Student: The target is an S-adenosyl-L-methionine-dependent methyltransferase from Sordariales.

Target sequence: MTTPLPTLTTTPTRHPTSCTSLSLPLLSLLNRVLPSPGPPHTSSSSPTLTLSIGSGPGLLEALFLHHYPSRSASFYGVEVAPPISQLKEGKEVNTWLPEQNTVTVPGTWALVDKEMLGEVGGLVFVYPRSGGLVGRYLEEAERVEVVVWIGPWCDVEEYEEVLKVWGVRQEVPMGGEGDGEEEEGGKLVEEGEVVLVYRRRTE

Starting minibinder: QEEEEVSEEEVSEEFLNSPEFQALRERLPKRRYTEEDVRRKFLGRPKRRIVWNGRPYLLVEEIDGEYFLELLPPQ

Backbone model:
Amino acid sequence: MTTPLPTLTTTPTRHPTSCTSLSLPLLSLLNRVLPSPGPPHTSSSSPTLTLSIGSGPGLLEALFLHHYPSRSASFYGVEVAPPISQLKEGKEVNTWLPEQNTVTVPGTWALVDKEMLGEVGGLVFVYPRSGGLVGRYLEEAERVEVVVWIGPWCDVEEYEEVLKVWGVRQEVPMGGEGDGEEEEGGKLVEEGEVVLVYRRRTE
Amino acid sequence: QEEEEVSEEEVSEEFLNSPEFQALRERLPKRRYTEEDVRRKFLGRPKRRIVWNGRPYLLVEEIDGEYFLELLPPQ
Repeated sequence: MTTPLPTLTTTPTRHPTSCTSLSLPLLSLLNRVLPSPGPPHTSSSSPTLTLSIGSGPGLLEALFLHHYPSRSASFYGVEVAPPISQLKEGKEVNTWLPEQNTVTVPGTWALVDKEMLGEVGGLVFVYPRSGGLVGRYLEEAERVEVVVWIGPWCDVEEYEEVLKVWGVRQEVPMGGEGDGEEEEGGKLVEEGEVVLVYRRRTE
Repeated sequence: QEEEEVSEEEVSEEFLNSPEFQALRERLPKRRYTEEDVRRKFLGRPKRRIVWNGRPYLLVEEIDGEYFLELLPPQ
């Protein structure tokens, strides 16, 4: 309880520990499009986990779980484990997301293990390093149904080349024009940022 | 207000002429990022400014020791 979560509004704001700007409509979008969490005791034919790849400090993810706590059993941030030398300096990569909601990987080139990927229905990429990692996740996560990508406008072309092979873009309100029919009518992210939602193509 | 750190430490001429640096340059994305885009993309990672052949770059070190090089716009 050392640092409280920031208070969000319907206007996107920046925080020094988040790659993307943050807003209540953005969290609401995530809750609407990501797979529904399944009860832990029910055998499910649908994958229920969501991974946020490259979660960094974890602020977006922590805010998401704060506002939608029923997702706590089915949502994880994935990040590279810091070297021991950096841990001794007292600086961890993840500073916001509870440890039980994190998964670490050995390097920026690594995917989470295949057993976990088999249960993943949703992927979130916030400011990913390259389309190659995204593409590898899409190839290995055979049951993923929805991908959310957040990044700068200048990256859209690169990532849509990967995403449009895999799926179909779902329309997402981009700004504060208020076309949302509910309380989600505000802007998702600041100008210059883009939110893409893709769903696995069905044949 | 941003608290990102970018090192002003000089990068040696030996590194700038190395095969390692040349490989990074060959992997540069074709698109240009603003410095702000790079800071957001590599949030919290050490960054060093490099000027090579009159062109500014940011060299970013990831947690696992991988390097990324990003071309900055002029001024």

Tutor: All structures and binding effects here are computed, not measured, and could be wrong.

Student: In the first trial, is the binder's E10P variant predicted to bind less well than the starting design?

Tutor: No, better, so it becomes the current lead. Neither glutamate nor proline keeps a steady target contact from this loop. Proline may stiffen the backbone, but the contacts don't explain the gain.

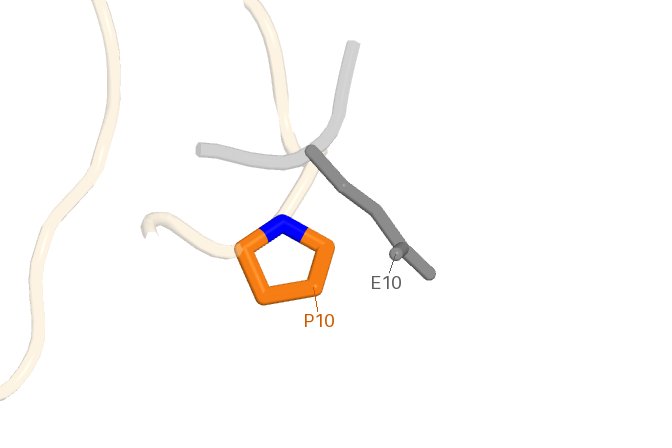
E10P has no target residue near enough to draw; close-ups show the old side chain in gray, the new in orange and target residues in blue. Here and below, any dashes link polar atoms that lie close in one sampled model; the text follows the consensus of the predictions, so the two can differ.

Student: Is D37Q predicted to strengthen or weaken binding?

Tutor: Neither; it stays about the same, and the lead keeps D37. In the binder's third helix, aspartate rests against the target's P152 and C154, while glutamine only grazes them. Neither that packing nor the charge seems decisive.

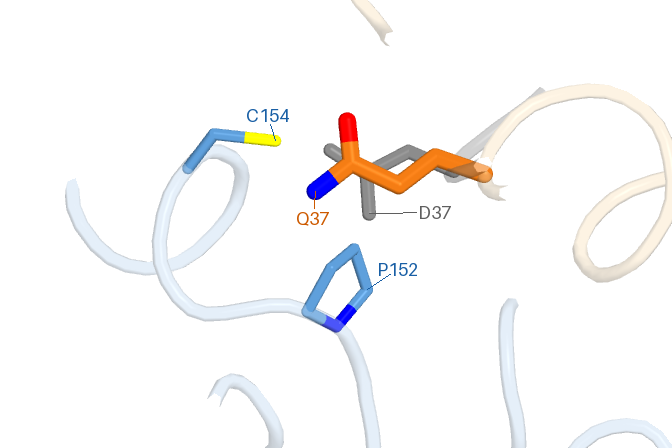
D37Q with the target's P152 and C154.

Student: Where does E4G stand against the current lead in predicted binding?

Tutor: Far behind, so it is dropped. E4 lies in a loop without lasting target contact, yet the glycine variant has no reliable placement on the target. No lost contact accounts for this.

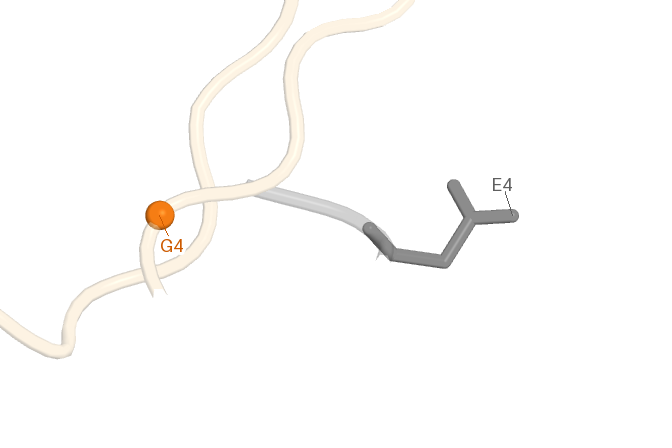
E4G, overlaid on the earlier pose, with no target residue in range.

Student: Does F68W lose predicted affinity?

Tutor: Yes, a great deal. F68, in the binder's third strand, lies against the target's T108, W109 and R129. With tryptophan, no dependable complex emerges, perhaps because the larger ring doesn't fit there. F68 stays.

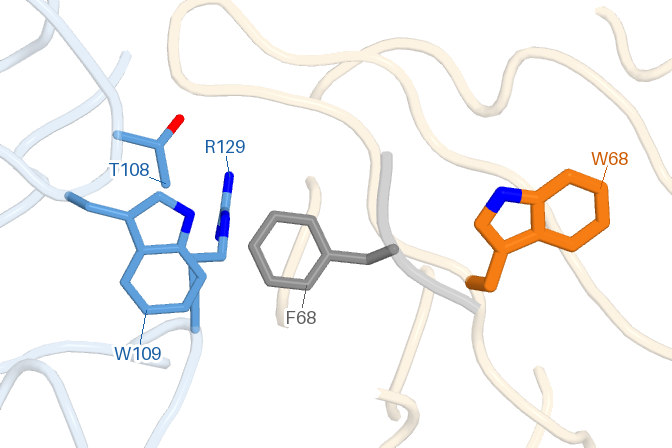
F68W, overlaid on the earlier pose, with the target's T108, W109 and R129.

Student: Would the binder be expected to bind better or worse after Y33M?

Tutor: Better, and this becomes the current lead. The loop tyrosine touches the target's C154 and D155, hydrogen-bonding to the latter. Methionine keeps only the C154 contact, while the binder's K41 gains packing against the target's Y127. A flexible, nonpolar side chain may suit the cysteine, and the hydrogen bond appears dispensable.

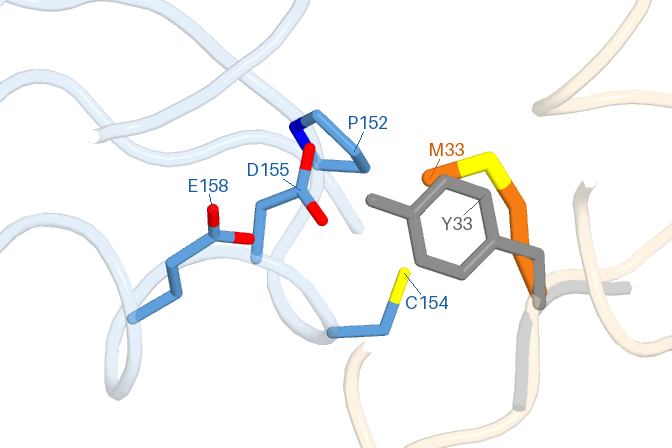
Y33M with the target's P152, C154, D155 and E158.

Student: Is F68L predicted to bind less well than the current lead?

Tutor: Yes, far less well, so it is discarded. Leucine loses phenylalanine's contacts with the target's W109 and R129. The binder's R31 gains a hydrogen bond to the target's C154 backbone, but binder K41 leaves target Y127, and binder D64 loses target G107 and its bond to the T108 backbone. With tryptophan also faring poorly, the site seems to need a flat ring of phenylalanine's size.

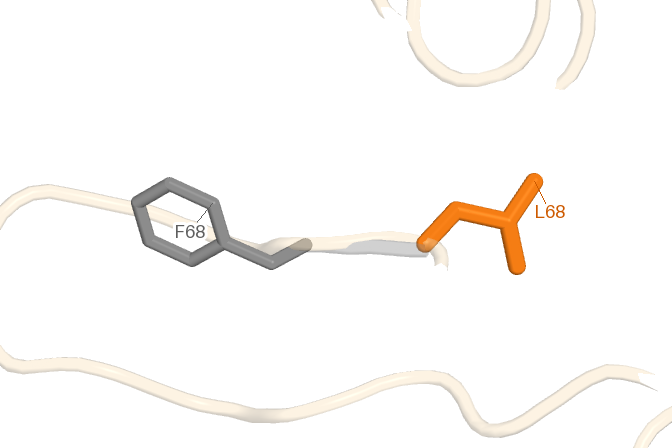
F68L, with the old binder overlaid on the new pose and no target residue in range.

Student: Should R27G strengthen or weaken binding?

Tutor: It is predicted to weaken it sharply, and R27 stays. The arginine only brushes the target's W109, yet the variant's binding position is uncertain. That light touch explains little; glycine may instead destabilize the binder's second helix, where it sits.

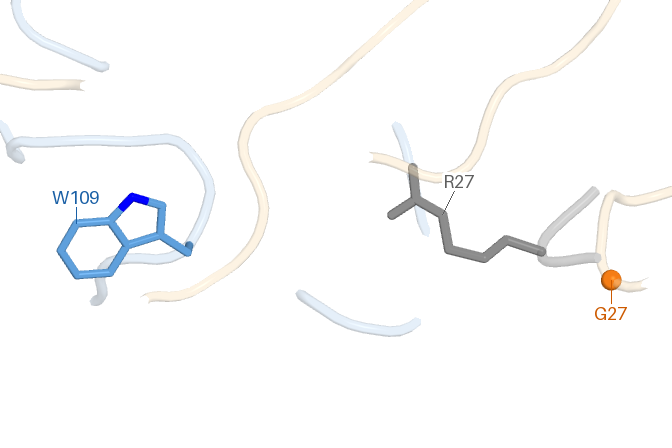
R27G with the target's W109.

Student: Where does E4G stand when tried on the current lead, which now carries M33?

Tutor: Ahead in predicted binding, so it is carried forward. Neither residue holds a steady target contact. The same substitution fared far worse before Y33M, and the contacts don't explain the reversal, so I would draw no general rule about glycine here.

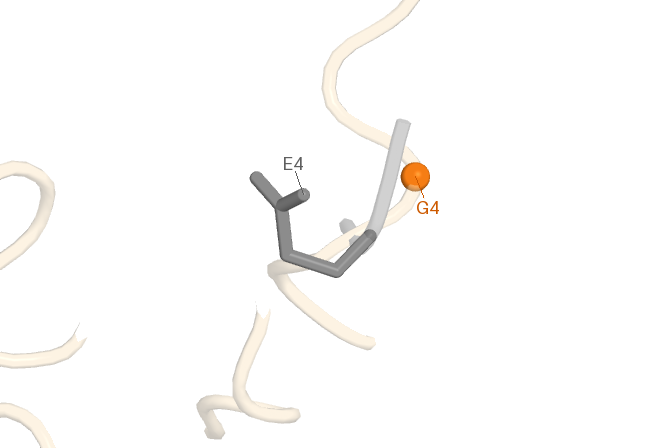
E4G, with no target residue near enough to draw.

Student: Is R31H expected to lose affinity?

Tutor: Yes, heavily, so R31 remains. In this loop, both side chains touch the target's C154, but arginine's salt bridge to the target's D155 becomes a hydrogen bond. Binder R40 gains contact with target Y127, while binder E66 loses its hold on target T108 and W109. Histidine, shorter and mostly neutral, probably suits the acidic patch less well.

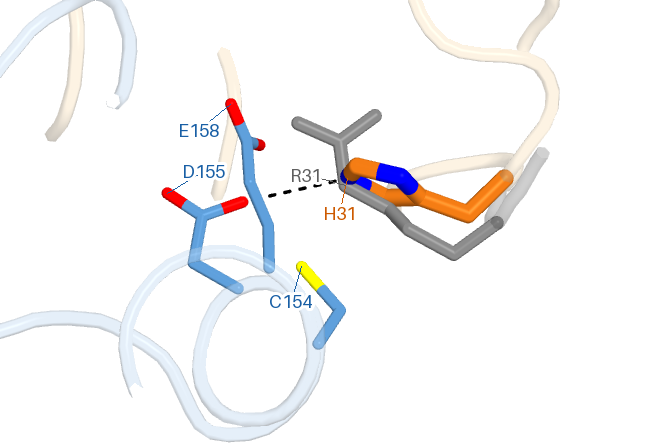
R31H with the target's C154, D155 and E158.

Student: Would predicted binding be better or worse after R40Q?

Tutor: Much worse, so it is set aside. R40, in the binder's third helix, lies against the target's R14. Removing a positive charge beside another might seem helpful, but glutamine leaves no trustworthy pose. Arginine's packing may outweigh the repulsion.

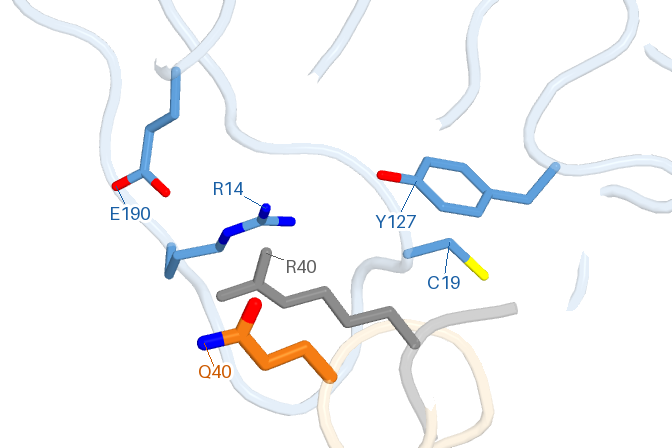
R40Q, overlaid on the earlier pose, with the target's R14, C19, Y127 and E190.

Student: Does E66A bind less well than the current lead in the predictions?

Tutor: Yes, by a wide margin, and E66 stays. From the third strand, glutamate packs against the target's T108 and W109 and hydrogen-bonds to W109; alanine keeps none of this. Binder Y67 picks up target R129, but binder I63 loses target Q86, and binder F68 loses T108 and W109. The glutamate probably helps seat its neighbors.

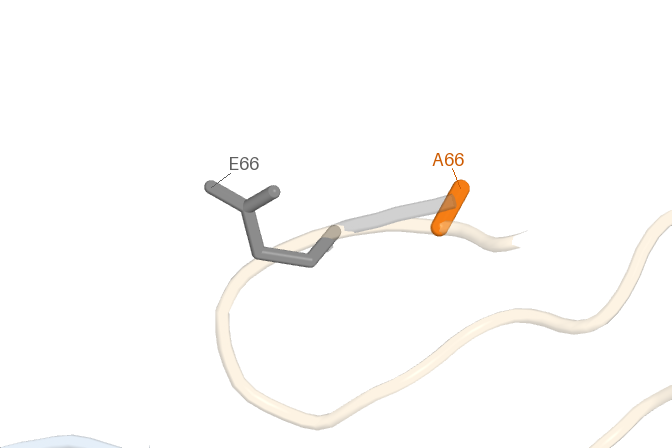
E66A, with the old binder overlaid on the new pose and no target residue in range.

Student: Is K41M predicted to strengthen or weaken binding?

Tutor: To weaken it greatly, so it is not kept. K41, in the third helix, lies along the target's Y127 and R129, hydrogen-bonds to R129 through its own backbone, and forms a salt bridge with the target's D155. Methionine yields no convincing pose. It has similar length but cannot make that salt bridge, which may be part of the reason.

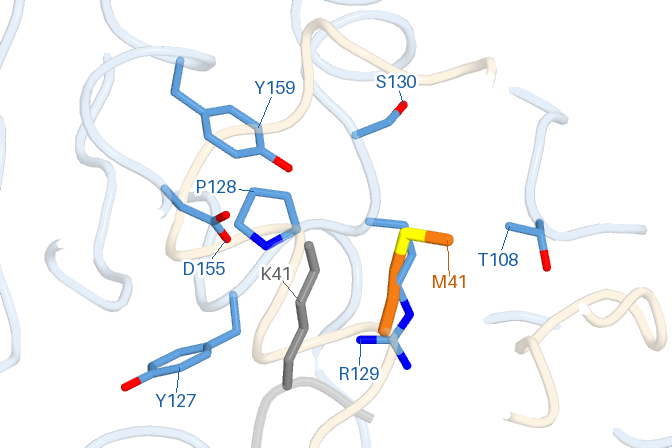
K41M, overlaid on the earlier pose, with target residues including Y127, R129 and D155.

Student: Where does K41R stand against the current lead?

Tutor: Far behind in predicted binding, so lysine stays. Arginine preserves the charge, yet this variant cannot be placed reliably either. Together, the two substitutions suggest that the space by the target's Y127, R129 and D155 needs both lysine's slim shape and its charged tip.

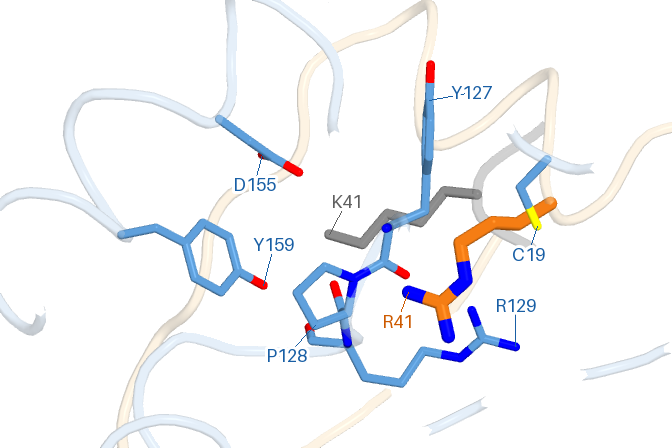
K41R, overlaid on the earlier pose, with target residues including Y127, R129 and D155.

Student: Does R32E lose predicted affinity?

Tutor: Yes, a lot, and it is dropped. This loop arginine just skims the target's C154, and glutamate makes no lasting contact. So small a change explains little, though a new negative charge might be unwelcome near the target's acidic D155 and E158.

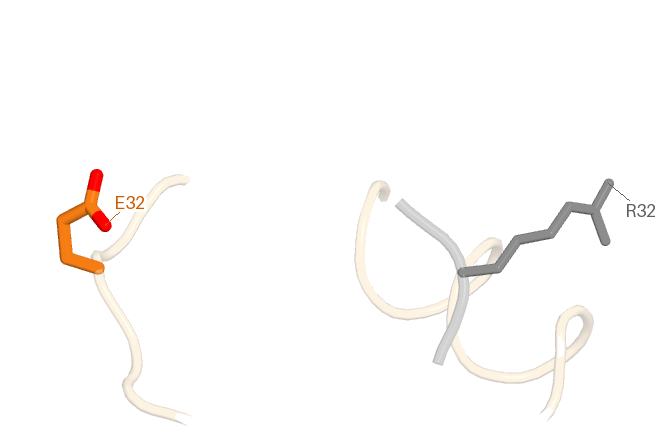
R32E, with the old binder overlaid on the new pose and no target residue in range.

Student: Would the binder be expected to do better or worse after E62H?

Tutor: Much worse, so E62 remains. From the binder's second strand, it forms a salt bridge with the target's R129. Histidine cannot supply the negative charge, which may be why no well-defined complex appears.

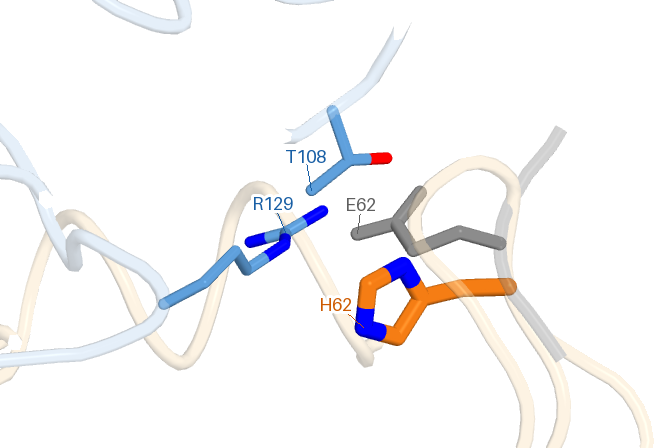
E62H, overlaid on the earlier pose, with the target's T108 and R129.

Student: Is L43M predicted to bind less well than the current lead?

Tutor: Yes, far less well, and leucine stays. It nestles from a binder loop against the target's T17, S18, C19 and P57, whereas the methionine variant's placement is doubtful. Both are hydrophobic, so leucine's branched shape probably matters.

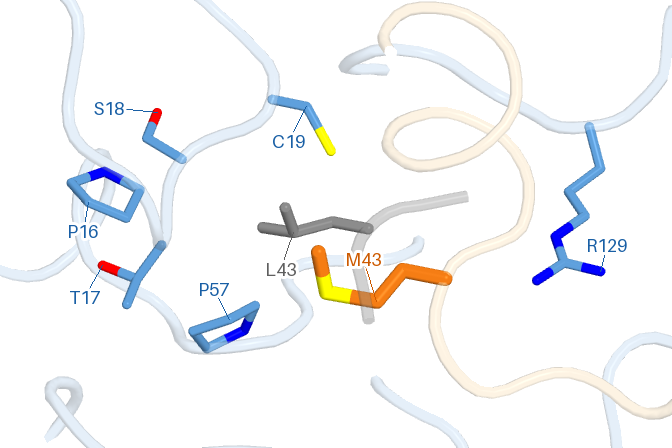
L43M with target residues including T17, S18, C19 and P57.

Student: Which design comes out best overall?

Tutor: The one carrying E10P, Y33M and E4G. It is predicted to bind far better than the start, with a confidently modelled interface.

Final sequence: QEEGEVSEEPVSEEFLNSPEFQALRERLPKRRMTEEDVRRKFLGRPKRRIVWNGRPYLLVEEIDGEYFLELLPPQ

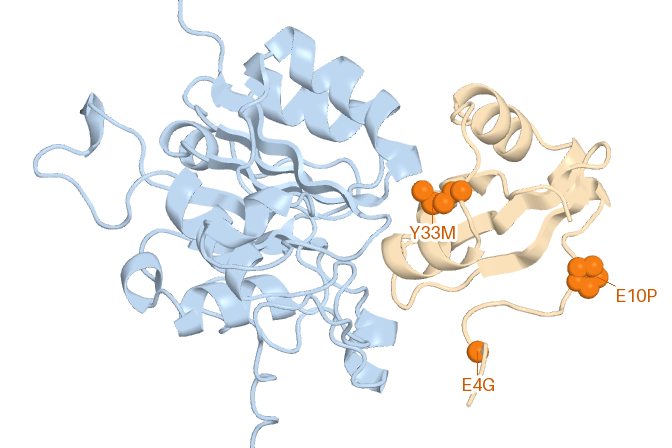
The final complex, with the target in pale blue, the binder in pale orange and the changed side chains as orange spheres.

Student: What does this target want from a binder?

Tutor: The predictions favor positive side chains facing the target's D155, specifically the binder's R31 and K41, and a negative one, E62, facing the target's R129. At the target's T108 and W109, they favor the binder's hydrogen-bonding E66 and the ring of F68, which also meets R129.

They also favor close-fitting nonpolar side chains: binder L43 against target T17 to C19 and P57, and binder M33 against target C154. The binder's F42 on target R129, I63 by target V80, P82 and P83, and D64 bonded to target T108 round out the modelled interface, though none is varied here. Binder position 37 tolerates aspartate or glutamine, while the gains at 4 and 10 lack a contact explanation.

The predictions argue against removing the charges at binder positions 31, 41, 62 and 66, and against replacing the binder's R27, R32 or R40 merely because their contacts look slight or repulsive. Above all, they caution against assuming that similar side chains are interchangeable: K41R, L43M, F68W and F68L all sharply weaken predicted binding.